Editing a minibinder against single-stranded DNA-binding protein

The target, single-stranded DNA-binding protein from Pseudomonadota (possibly one domain of it): MLKVSIIDGHHQPQSRNTQKGVRYFQNAYVDLGGAYPQHIELPIKAPSEAHPIGDYNVSISSFQVGRYKNLELNPFELSLDPASKAKAQ

The starting design, an 89-residue minibinder: SNLSPRVRALIRELRGLIRQLRAALRAAPNPNQRDLSRQFVIVMNIGRVAQEILDDLGLPADERRIEEFMHENFAGDEDQWIRAVLASQ

Here is the predicted structure of the unmutated complex.
Amino acid sequence: MLKVSIIDGHHQPQSRNTQKGVRYFQNAYVDLGGAYPQHIELPIKAPSEAHPIGDYNVSISSFQVGRYKNLELNPFELSLDPASKAKAQ
Amino acid sequence: SNLSPRVRALIRELRGLIRQLRAALRAAPNPNQRDLSRQFVIVMNIGRVAQEILDDLGLPADERRIEEFMHENFAGDEDQWIRAVLASQ
Repeated sequence: MLKVSIIDGHHQPQSRNTQKGVRYFQNAYVDLGGAYPQHIELPIKAPSEAHPIGDYNVSISSFQVGRYKNLELNPFELSLDPASKAKAQ
Repeated sequence: SNLSPRVRALIRELRGLIRQLRAALRAAPNPNQRDLSRQFVIVMNIGRVAQEILDDLGLPADERRIEEFMHENFAGDEDQWIRAVLASQ
């Protein structure tokens, strides 16, 4: 499972003004085994779609098998499942 | 009609990310979890950069085009995509 983390102090929804209007995103982090996690931006449609602090798995529904039998991901239709519901923080 | 320095930098970044994805896929034909996480980070960055190019050019219609690009040859033909986006200004 691909794990993505929403980290306290780095979790607030962000915005960017564009010619098409305001675009929202949330900072997220992926551990690749290095000294520091890798940063990504999760596109969100509104500040209310920001994920709570915690660890998530990228839902299997976010992937499809491509023409060359590789996994394909659409970064704009990403779905995250909480890694554990016992982590309420 | 001249591309801004920012858009030129974004196009260079996009080309670099696509090369990284192709290299990562070739290096891991049977990817383990860390390989998948690495590929995921690259794909998320490709989507972000492509979206920033569209935003900076004021082009509202091309999120589907980014999606199609990500489906074709796991990275698509970035030069064809760039030319099509620039031609639609």

The site combines a nonpolar patch on the target's strands and loops, including Leu2, Val30, Ile40, Phe63 and Leu73, with charged residues such as Arg16, Lys20, Arg23 and Glu72. The binder meets it mainly through helices 2 and 3. All structures and binding changes here are computed predictions, unconfirmed by measurement. Each mutant is built from and compared with the baseline, the best design so far.

Mutant 1. In p.Arg48Tyr/p.Gln51Leu/p.His71Tyr, the original arginine touches target Glu41, the glutamine touches target Arg23 and Phe76, and the histidine hydrogen-bonds to target Glu72. If we introduce these edits, we see much looser predicted binding. Binder Tyr48 hydrogen-bonds to target Arg16 and Glu41, the leucine keeps the glutamine's neighbours, and binder Tyr71 moves to target Arg67. Losing a positive charge and the histidine's bond may outweigh the gains.

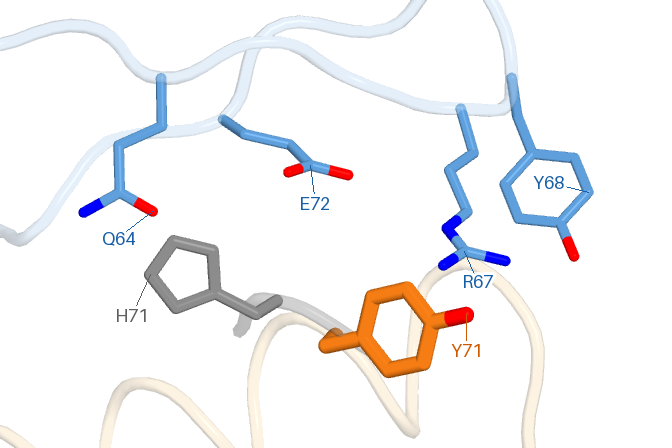
The p.His71Tyr edit, old side chain gray and new orange, with target Gln64, Arg67, Tyr68 and Glu72 in blue. Only one of the repeated predictions is pictured each time, with dashes for its possible hydrogen bonds; a bond that most other predictions lack is treated as absent in the text.

Mutant 2. The edits p.Arg34Lys/p.Glu63Asp/p.Phe74Leu replace an arginine against target Leu32, a glutamate with no lasting partner and a phenylalanine against target Asn70. In their presence, predicted binding appears essentially unaffected, and the baseline stays. The lysine hydrogen-bonds to the target's Leu32 backbone, while neither other newcomer engages. The phenylalanine's contact seems to matter little.

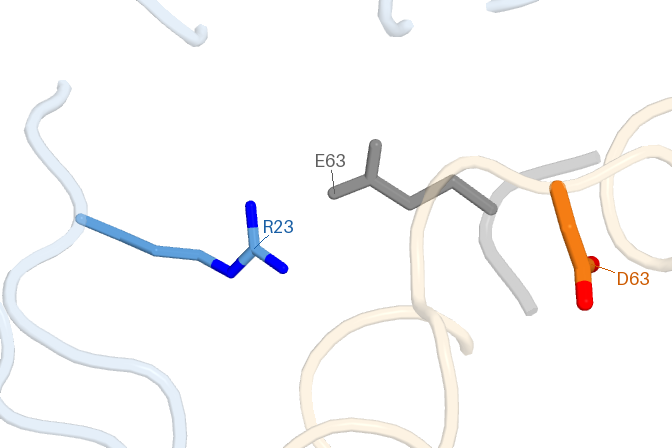
The p.Glu63Asp edit with target Arg23.

Mutant 3. With p.Arg34Ser/p.Arg38Phe/p.Met44Trp, we replace two arginines lying on target Leu32 and a methionine nestled among target Ile40, Pro75 and Leu78. Here is the call: computed binding is sharply down. The binder cannot be placed reliably, so its new contacts are unknown. Rigid, bulky tryptophan may not fit where flexible methionine does, though either arginine's loss could contribute.

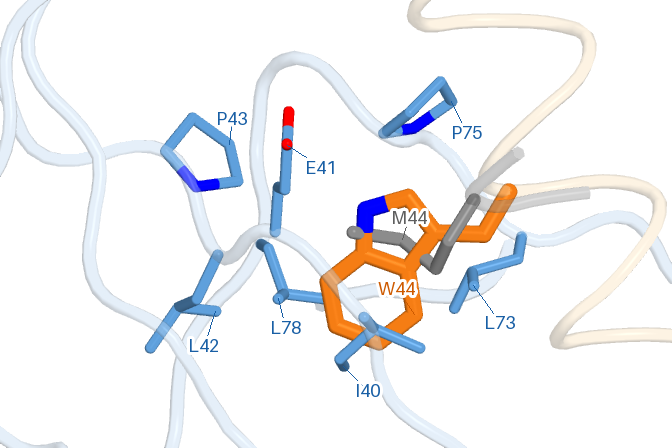
The p.Met44Trp edit with target residues including Ile40, Pro75 and Leu78.

Mutant 4. In p.Val41Glu/p.Phe74Thr, the old valine sits against target Val30, Leu32, Gln38 and Ile40, and the phenylalanine against target Asn70. Predicted affinity afterwards stands far below the baseline's. No trustworthy arrangement of the complex emerges. A likely cause is the cost of stripping water from a carboxylate to press it onto a mostly nonpolar surface.

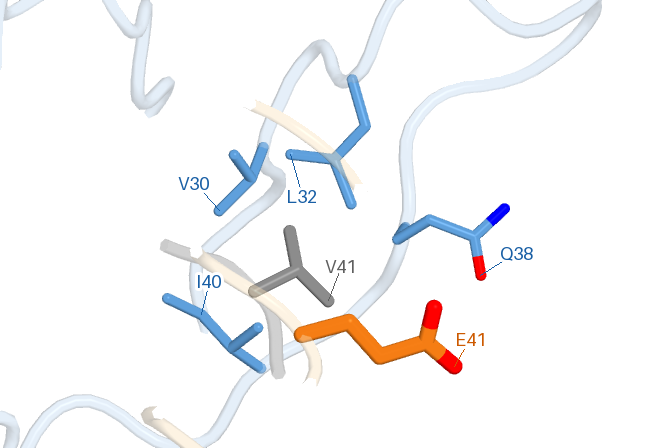
The p.Val41Glu edit with target Val30, Leu32, Gln38 and Ile40.

Mutant 5. The pair p.Glu67Arg/p.Phe74Tyr changes a glutamate hydrogen-bonded to target Asn74 and the phenylalanine on target Asn70. Judged against the baseline, the modelled hold is neither firmer nor looser, and the edits are dropped. Both new side chains only graze the target, but binder Glu72 gains a salt bridge to target Arg67, perhaps offsetting the losses.

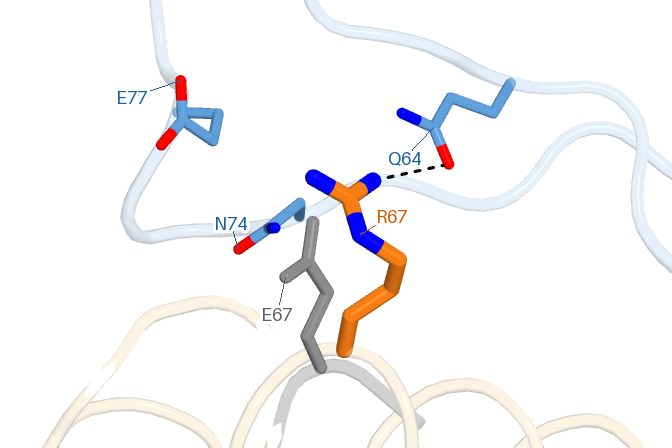
The p.Glu67Arg edit with target Gln64, Asn74 and Glu77.

Mutant 6. In p.Gly47His/p.Glu78Gln, the glycine scarcely reaches target Pro75 and Phe76, and the glutamate has no stable partner. If we make these edits, we see much tighter predicted binding, and this becomes the baseline. Both new residues hydrogen-bond to the target's Leu73 backbone, the histidine resting on target Pro75 and the glutamine on target Glu72. Binder Asp79 and Trp81 also engage, while binder Val43 and Glu67 give up earlier contacts. Filling space and pairing with exposed backbone probably help seat helix 3.

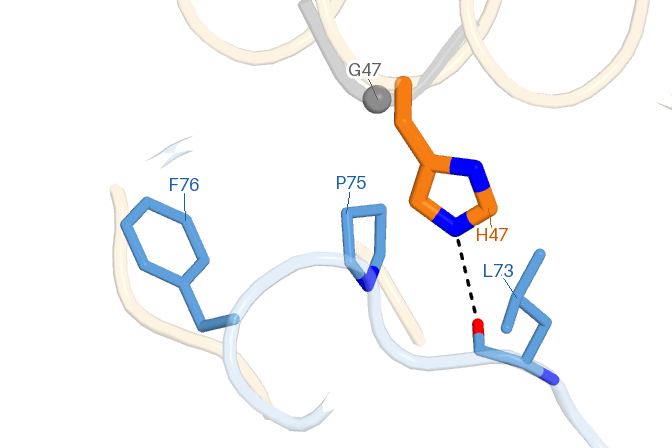
The p.Gly47His edit with target Leu73, Pro75 and Phe76.

Mutant 7. The edits p.Gln33Met/p.Glu67Asn replace residues now hydrogen-bonded to the backbones of target Met1 and Arg67, respectively. In their presence, predicted binding appears diminished. The methionine lies against target Met1 and Leu2, and the asparagine merely brushes target Leu73 and Asn74. The lost backbone bonds plausibly cost more than is gained by removing a negative charge near target Glu72.

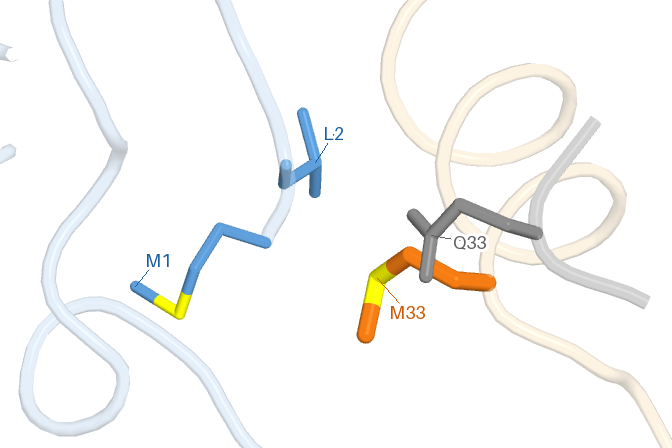
The p.Gln33Met edit with target Met1 and Leu2.

Mutant 8. In p.Val43Met/p.Ile82Gln, the valine just reaches target Leu73, while the isoleucine rests on target Phe63, Leu71 and Glu72. The call is that computed binding is down. The methionine finds no lasting partner. The glutamine keeps those neighbours and adds hydrogen bonds to the target's Glu72 and Leu73 backbone, but binder Gln78 and Arg83 lose packing. New hydrogen bonds may not repay the loss of a nonpolar side chain here.

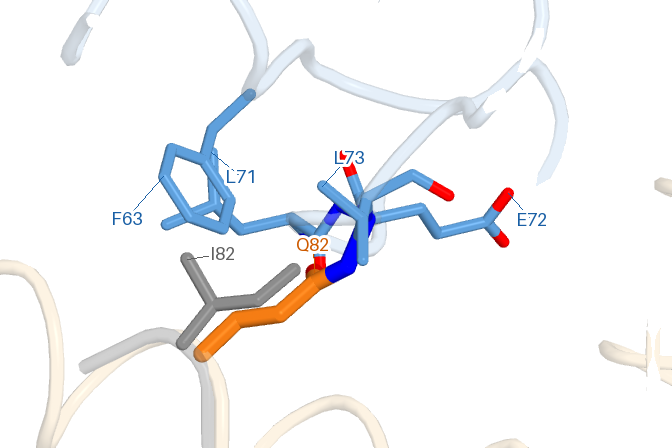
The p.Ile82Gln edit with target Phe63, Leu71, Glu72 and Leu73.

Mutant 9. With p.Asp55Gln/p.Arg83Val, we replace an aspartate that touches target Thr18 and forms a salt bridge with target Arg23, and an arginine lying on target Leu71. Predicted affinity stands below the baseline's. The glutamine retains only the threonine contact, and the shorter valine hardly reaches the leucine. Lost charge pairing and lost reach could both contribute.

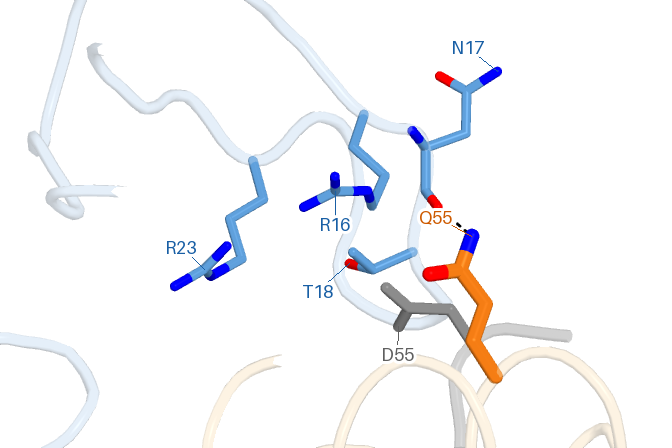
The p.Asp55Gln edit with target Arg16, Asn17, Thr18 and Arg23.

Mutant 10. In p.Arg34Leu/p.Ser37Val, the arginine touches target Leu32 and hydrogen-bonds to its backbone, while the serine skims target Leu2, Val30 and Leu32. Judged against the baseline, the modelled hold is far looser. The complex is too uncertain for reading contacts. Leucine's side chain cannot supply that hydrogen bond, and branched valine may crowd the serine's space.

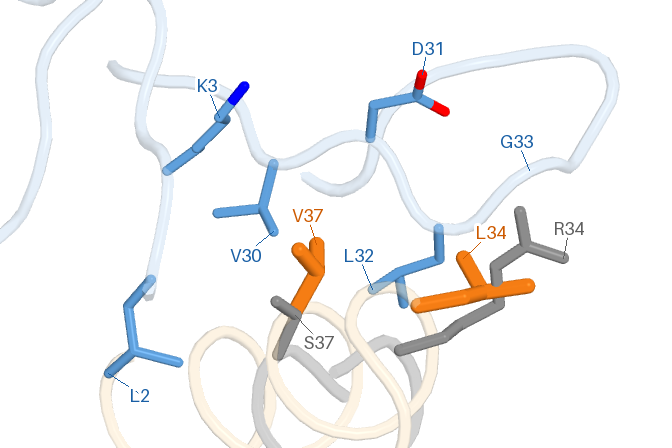
The p.Arg34Leu/p.Ser37Val mutant laid onto the baseline's pose, with target residues including Leu2, Val30 and Leu32.

Mutant 11. The edits p.Phe40Leu/p.Ile82Ser/p.Arg83Pro replace a ring surrounded by target Leu2, Val4, Val30, Ile40, Val58 and Leu73, plus two helix 3 residues touching target Leu71. In their presence, predicted binding appears greatly diminished. The binder shifts, the leucine meets only target Phe63 and Leu73, the serine disengages and the proline makes marginal contact. Smaller side chains probably underfill the nonpolar surface, and proline may distort the helix.

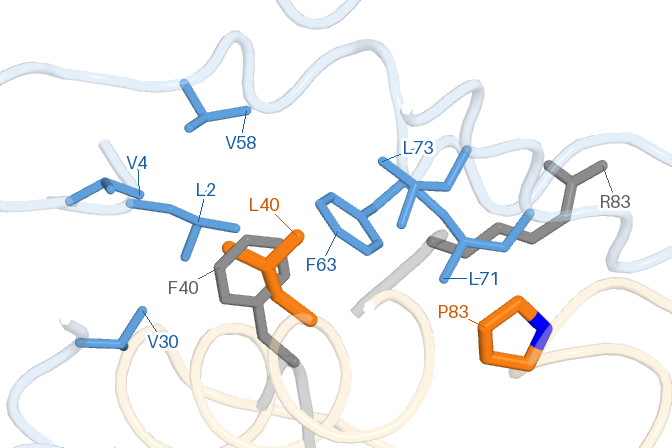
The p.Phe40Leu/p.Arg83Pro edits with target residues including Leu2, Val30, Phe63, Leu71 and Leu73.

Mutant 12. In p.Glu52Arg/p.Ala61Arg, the glutamate forms a salt bridge with target Arg16 while lying near target Glu41, and the alanine grazes target Arg23. Here is the call: predicted binding is down. Binder Arg52 pairs with target Glu41, and binder Arg61 reaches target Phe76, but they sit close to target Arg16 and Arg23, respectively. Repulsion likely outweighs the new contacts.

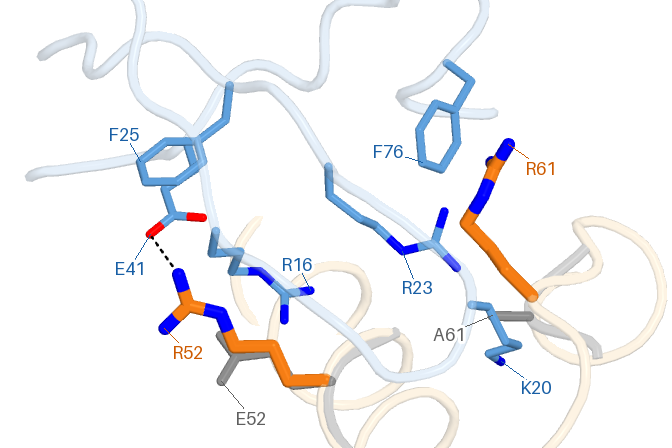
The p.Glu52Arg/p.Ala61Arg edits with target residues including Arg16, Arg23, Glu41 and Phe76.

Mutant 13. With p.Arg34Val/p.His47Phe/p.Gln78Lys, we exchange side chains bonded to target backbone, the arginine at Leu32 and the other two at Leu73. Expected affinity stands below the baseline's. The valine still touches target Leu32, the phenylalanine lies on target Pro75 and Phe76, and the lysine only brushes target Glu72. Those backbone bonds all vanish, suggesting that packing alone is an incomplete substitute.

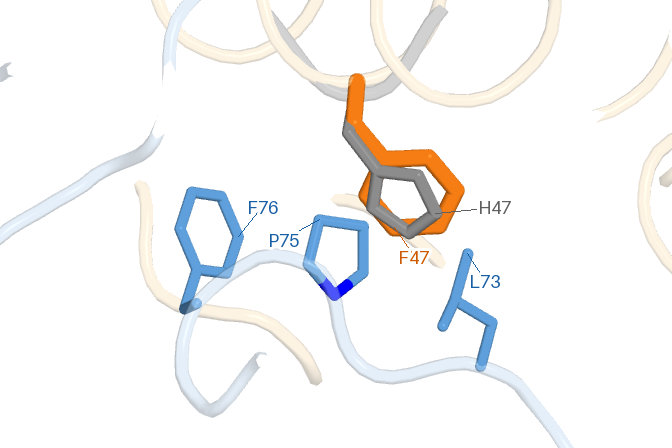
The p.His47Phe edit with target Leu73, Pro75 and Phe76.

Mutant 14. In p.Arg15Ile/p.Gly58Asp/p.Ala75Gly, the helix 1 arginine has no regular target partner, the loop glycine skims target Gln19 and Lys20, and the helix 3 alanine skims target Asn70. Judged against the baseline, the modelled hold is firmer, so all three edits join the baseline. The new residues hardly meet the target. Binder Leu57 gains a backbone hydrogen bond to target Lys20, while some helix 2 packing is lost. The contacts do not clearly explain the gain.

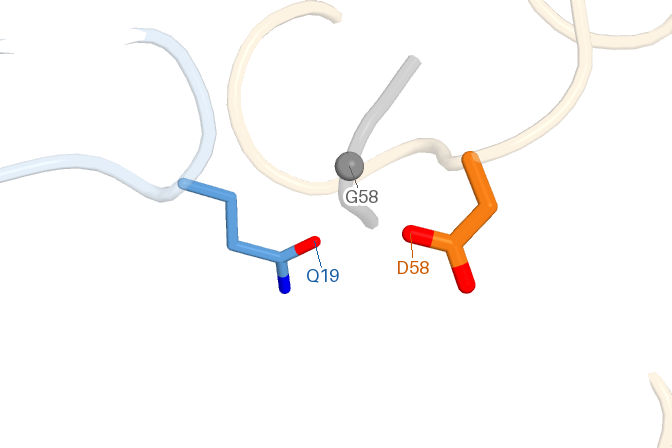
The p.Gly58Asp edit with target Gln19.

Mutant 15. The edits p.Glu52Asp/p.Asp58Glu/p.Asp79Thr alter residues lightly touching target Arg16 and Gln19, and an aspartate that rests on target Asn70 and bonds to the target's Leu71 backbone. If we introduce them, we see steady predicted binding, and the baseline stays. Binder Asp52 forms salt bridges with target Arg16 and Arg23, binder Glu58 remains peripheral, and the threonine preserves the backbone bond. Lost packing on target Asn70 and Leu71 may cancel any gain.

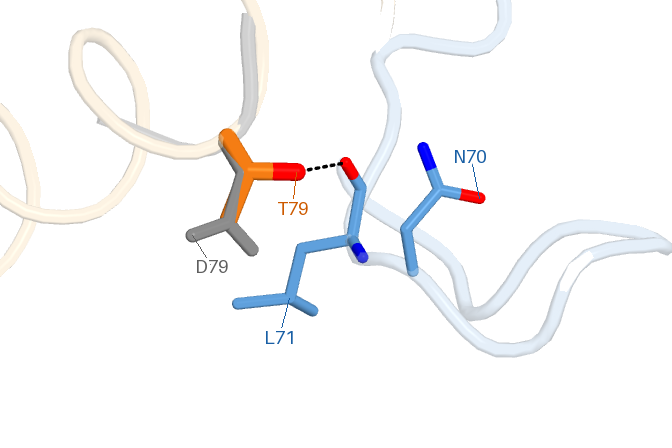
The p.Asp79Thr edit with target Asn70 and Leu71.

Mutant 16. In p.Asp55Ser/p.Gln78Phe/p.Asp79Ser, the old residues supply, in order, a salt bridge to target Arg23 and hydrogen bonds to the backbones of target Leu73 and Leu71. With these edits present, predicted binding appears diminished. None of those interactions survives, and binder His47 also loses its backbone bond. This polar network seems worth more than the packing gained on target Met1 and Leu78.

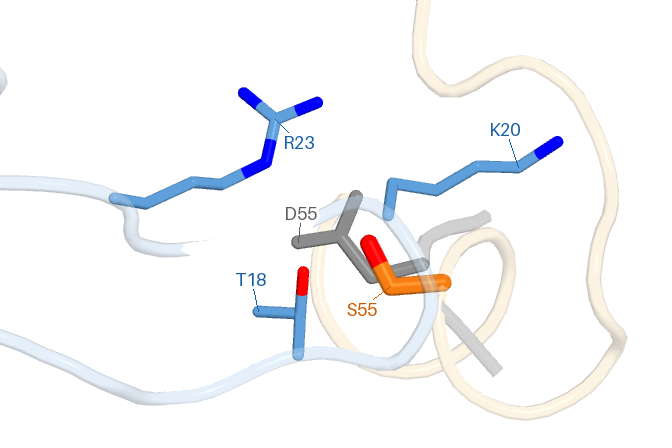
The p.Asp55Ser edit with target Thr18, Lys20 and Arg23.

Mutant 17. The pair p.Gln78Val/p.Ile82Ala replaces the glutamine bonded to target Leu73 and the isoleucine against target Phe63, Leu71 and Glu72. The computed call is that binding is down. The alanine still meets target Phe63 and Leu71, but the valine makes little contact, and binder His47, Leu57 and Glu63 lose polar links to the target. Trimming helix 3 may unsettle distant parts of the interface.

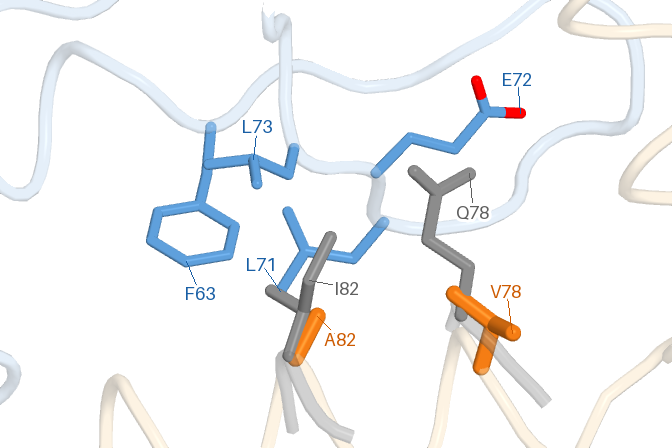
The p.Gln78Val/p.Ile82Ala edits with target Phe63, Leu71, Glu72 and Leu73.

Mutant 18. With p.Asp58Asn/p.Ile82Arg, we change an aspartate grazing target Gln19 and the same isoleucine beside target Phe63. Predicted affinity stands far below the baseline's. The asparagine stays peripheral, the arginine keeps only target Leu71, and hydrogen bonds to target Leu73 and Lys20 disappear elsewhere. A long, charged side chain probably suits this largely nonpolar spot poorly.

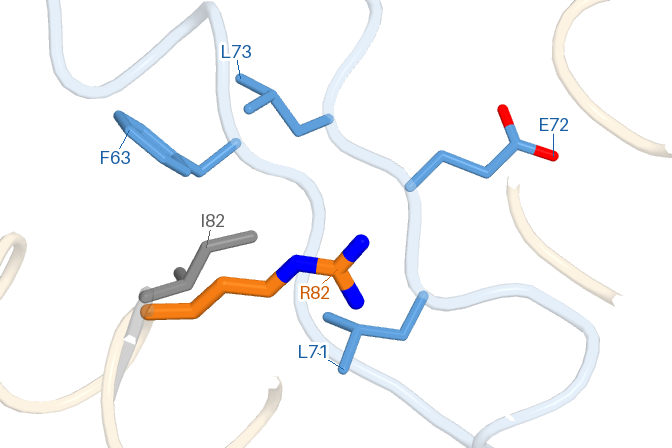
The p.Ile82Arg edit with target Phe63, Leu71, Glu72 and Leu73.

Mutant 19. The edits p.His47Gly/p.Gln78Glu restore two starting residues, replacing side chains that both bond to the target's Leu73 backbone. Judged against the baseline, the modelled hold is much looser. The glycine scarcely reaches target Pro75 and Phe76, whereas the glutamate keeps the glutamine's contacts. That points toward the histidine's importance, but a negative charge beside target Glu72 could also hurt, and neither edit is tested alone.

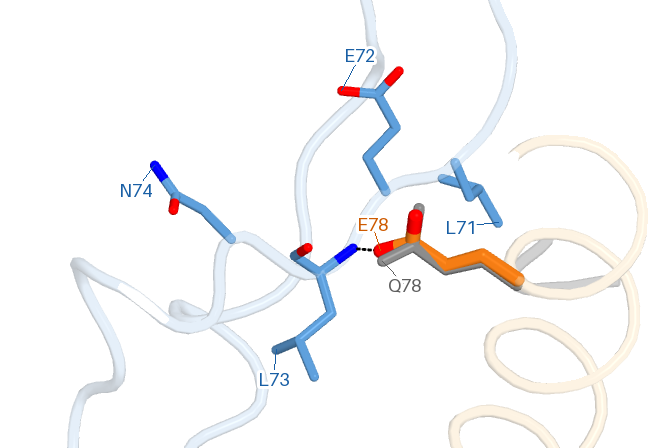
The p.Gln78Glu edit with target Leu71, Glu72, Leu73 and Asn74.

The best design is mutant 14, carrying p.Arg15Ile/p.Gly47His/p.Gly58Asp/p.Ala75Gly/p.Glu78Gln. Its interface is modelled with confidence, and its predicted binding is far better than the starting design's.

Its sequence: SNLSPRVRALIRELIGLIRQLRAALRAAPNPNQRDLSRQFVIVMNIHRVAQEILDDLDLPADERRIEEFMHENFGGDQDQWIRAVLASQ

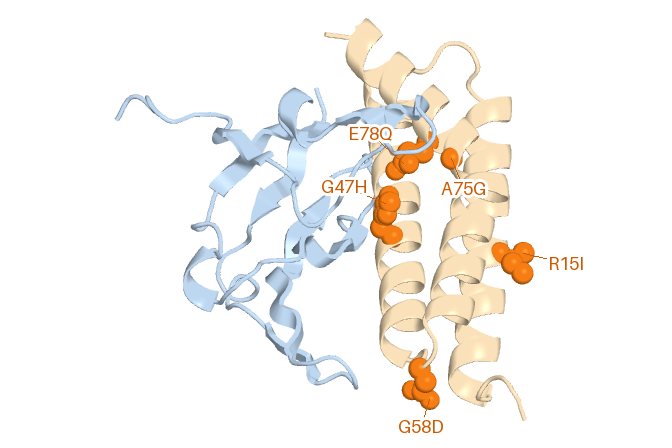
The final complex, with the target pale blue, the binder pale orange and side chains that differ from the start as orange spheres.

What does this target want from a binder? Since every mutant combines edits, preferences at single positions are inferences. The predictions favor a nonpolar core, with the binder's aromatic Phe40, compact Val41 and flexible Met44 covering the patch around target Val30 and Ile40. On helix 3, binder Trp81, Ile82, Val85 and Leu86 gather around target Phe63.

Around that core, they favor side chains that hydrogen-bond to the target's backbone, above all the binder's His47 and Gln78 together, supported by its Gln33, Arg34 and Asp79. Lysine at binder position 34 and threonine at 79 also make such bonds and appear tolerated. Near target Lys20 and Arg23, the favored partners are acids, such as binder Asp55 and Glu63, and the binder's own backbone.

The predictions argue against charged or polar residues at binder positions 41 and 82, a smaller residue at 40, extra bulk at 44, proline within helix 3 and arginines facing target Arg16 and Arg23. They also disfavor trading a hydrogen bond to the target's backbone for nonpolar contact alone.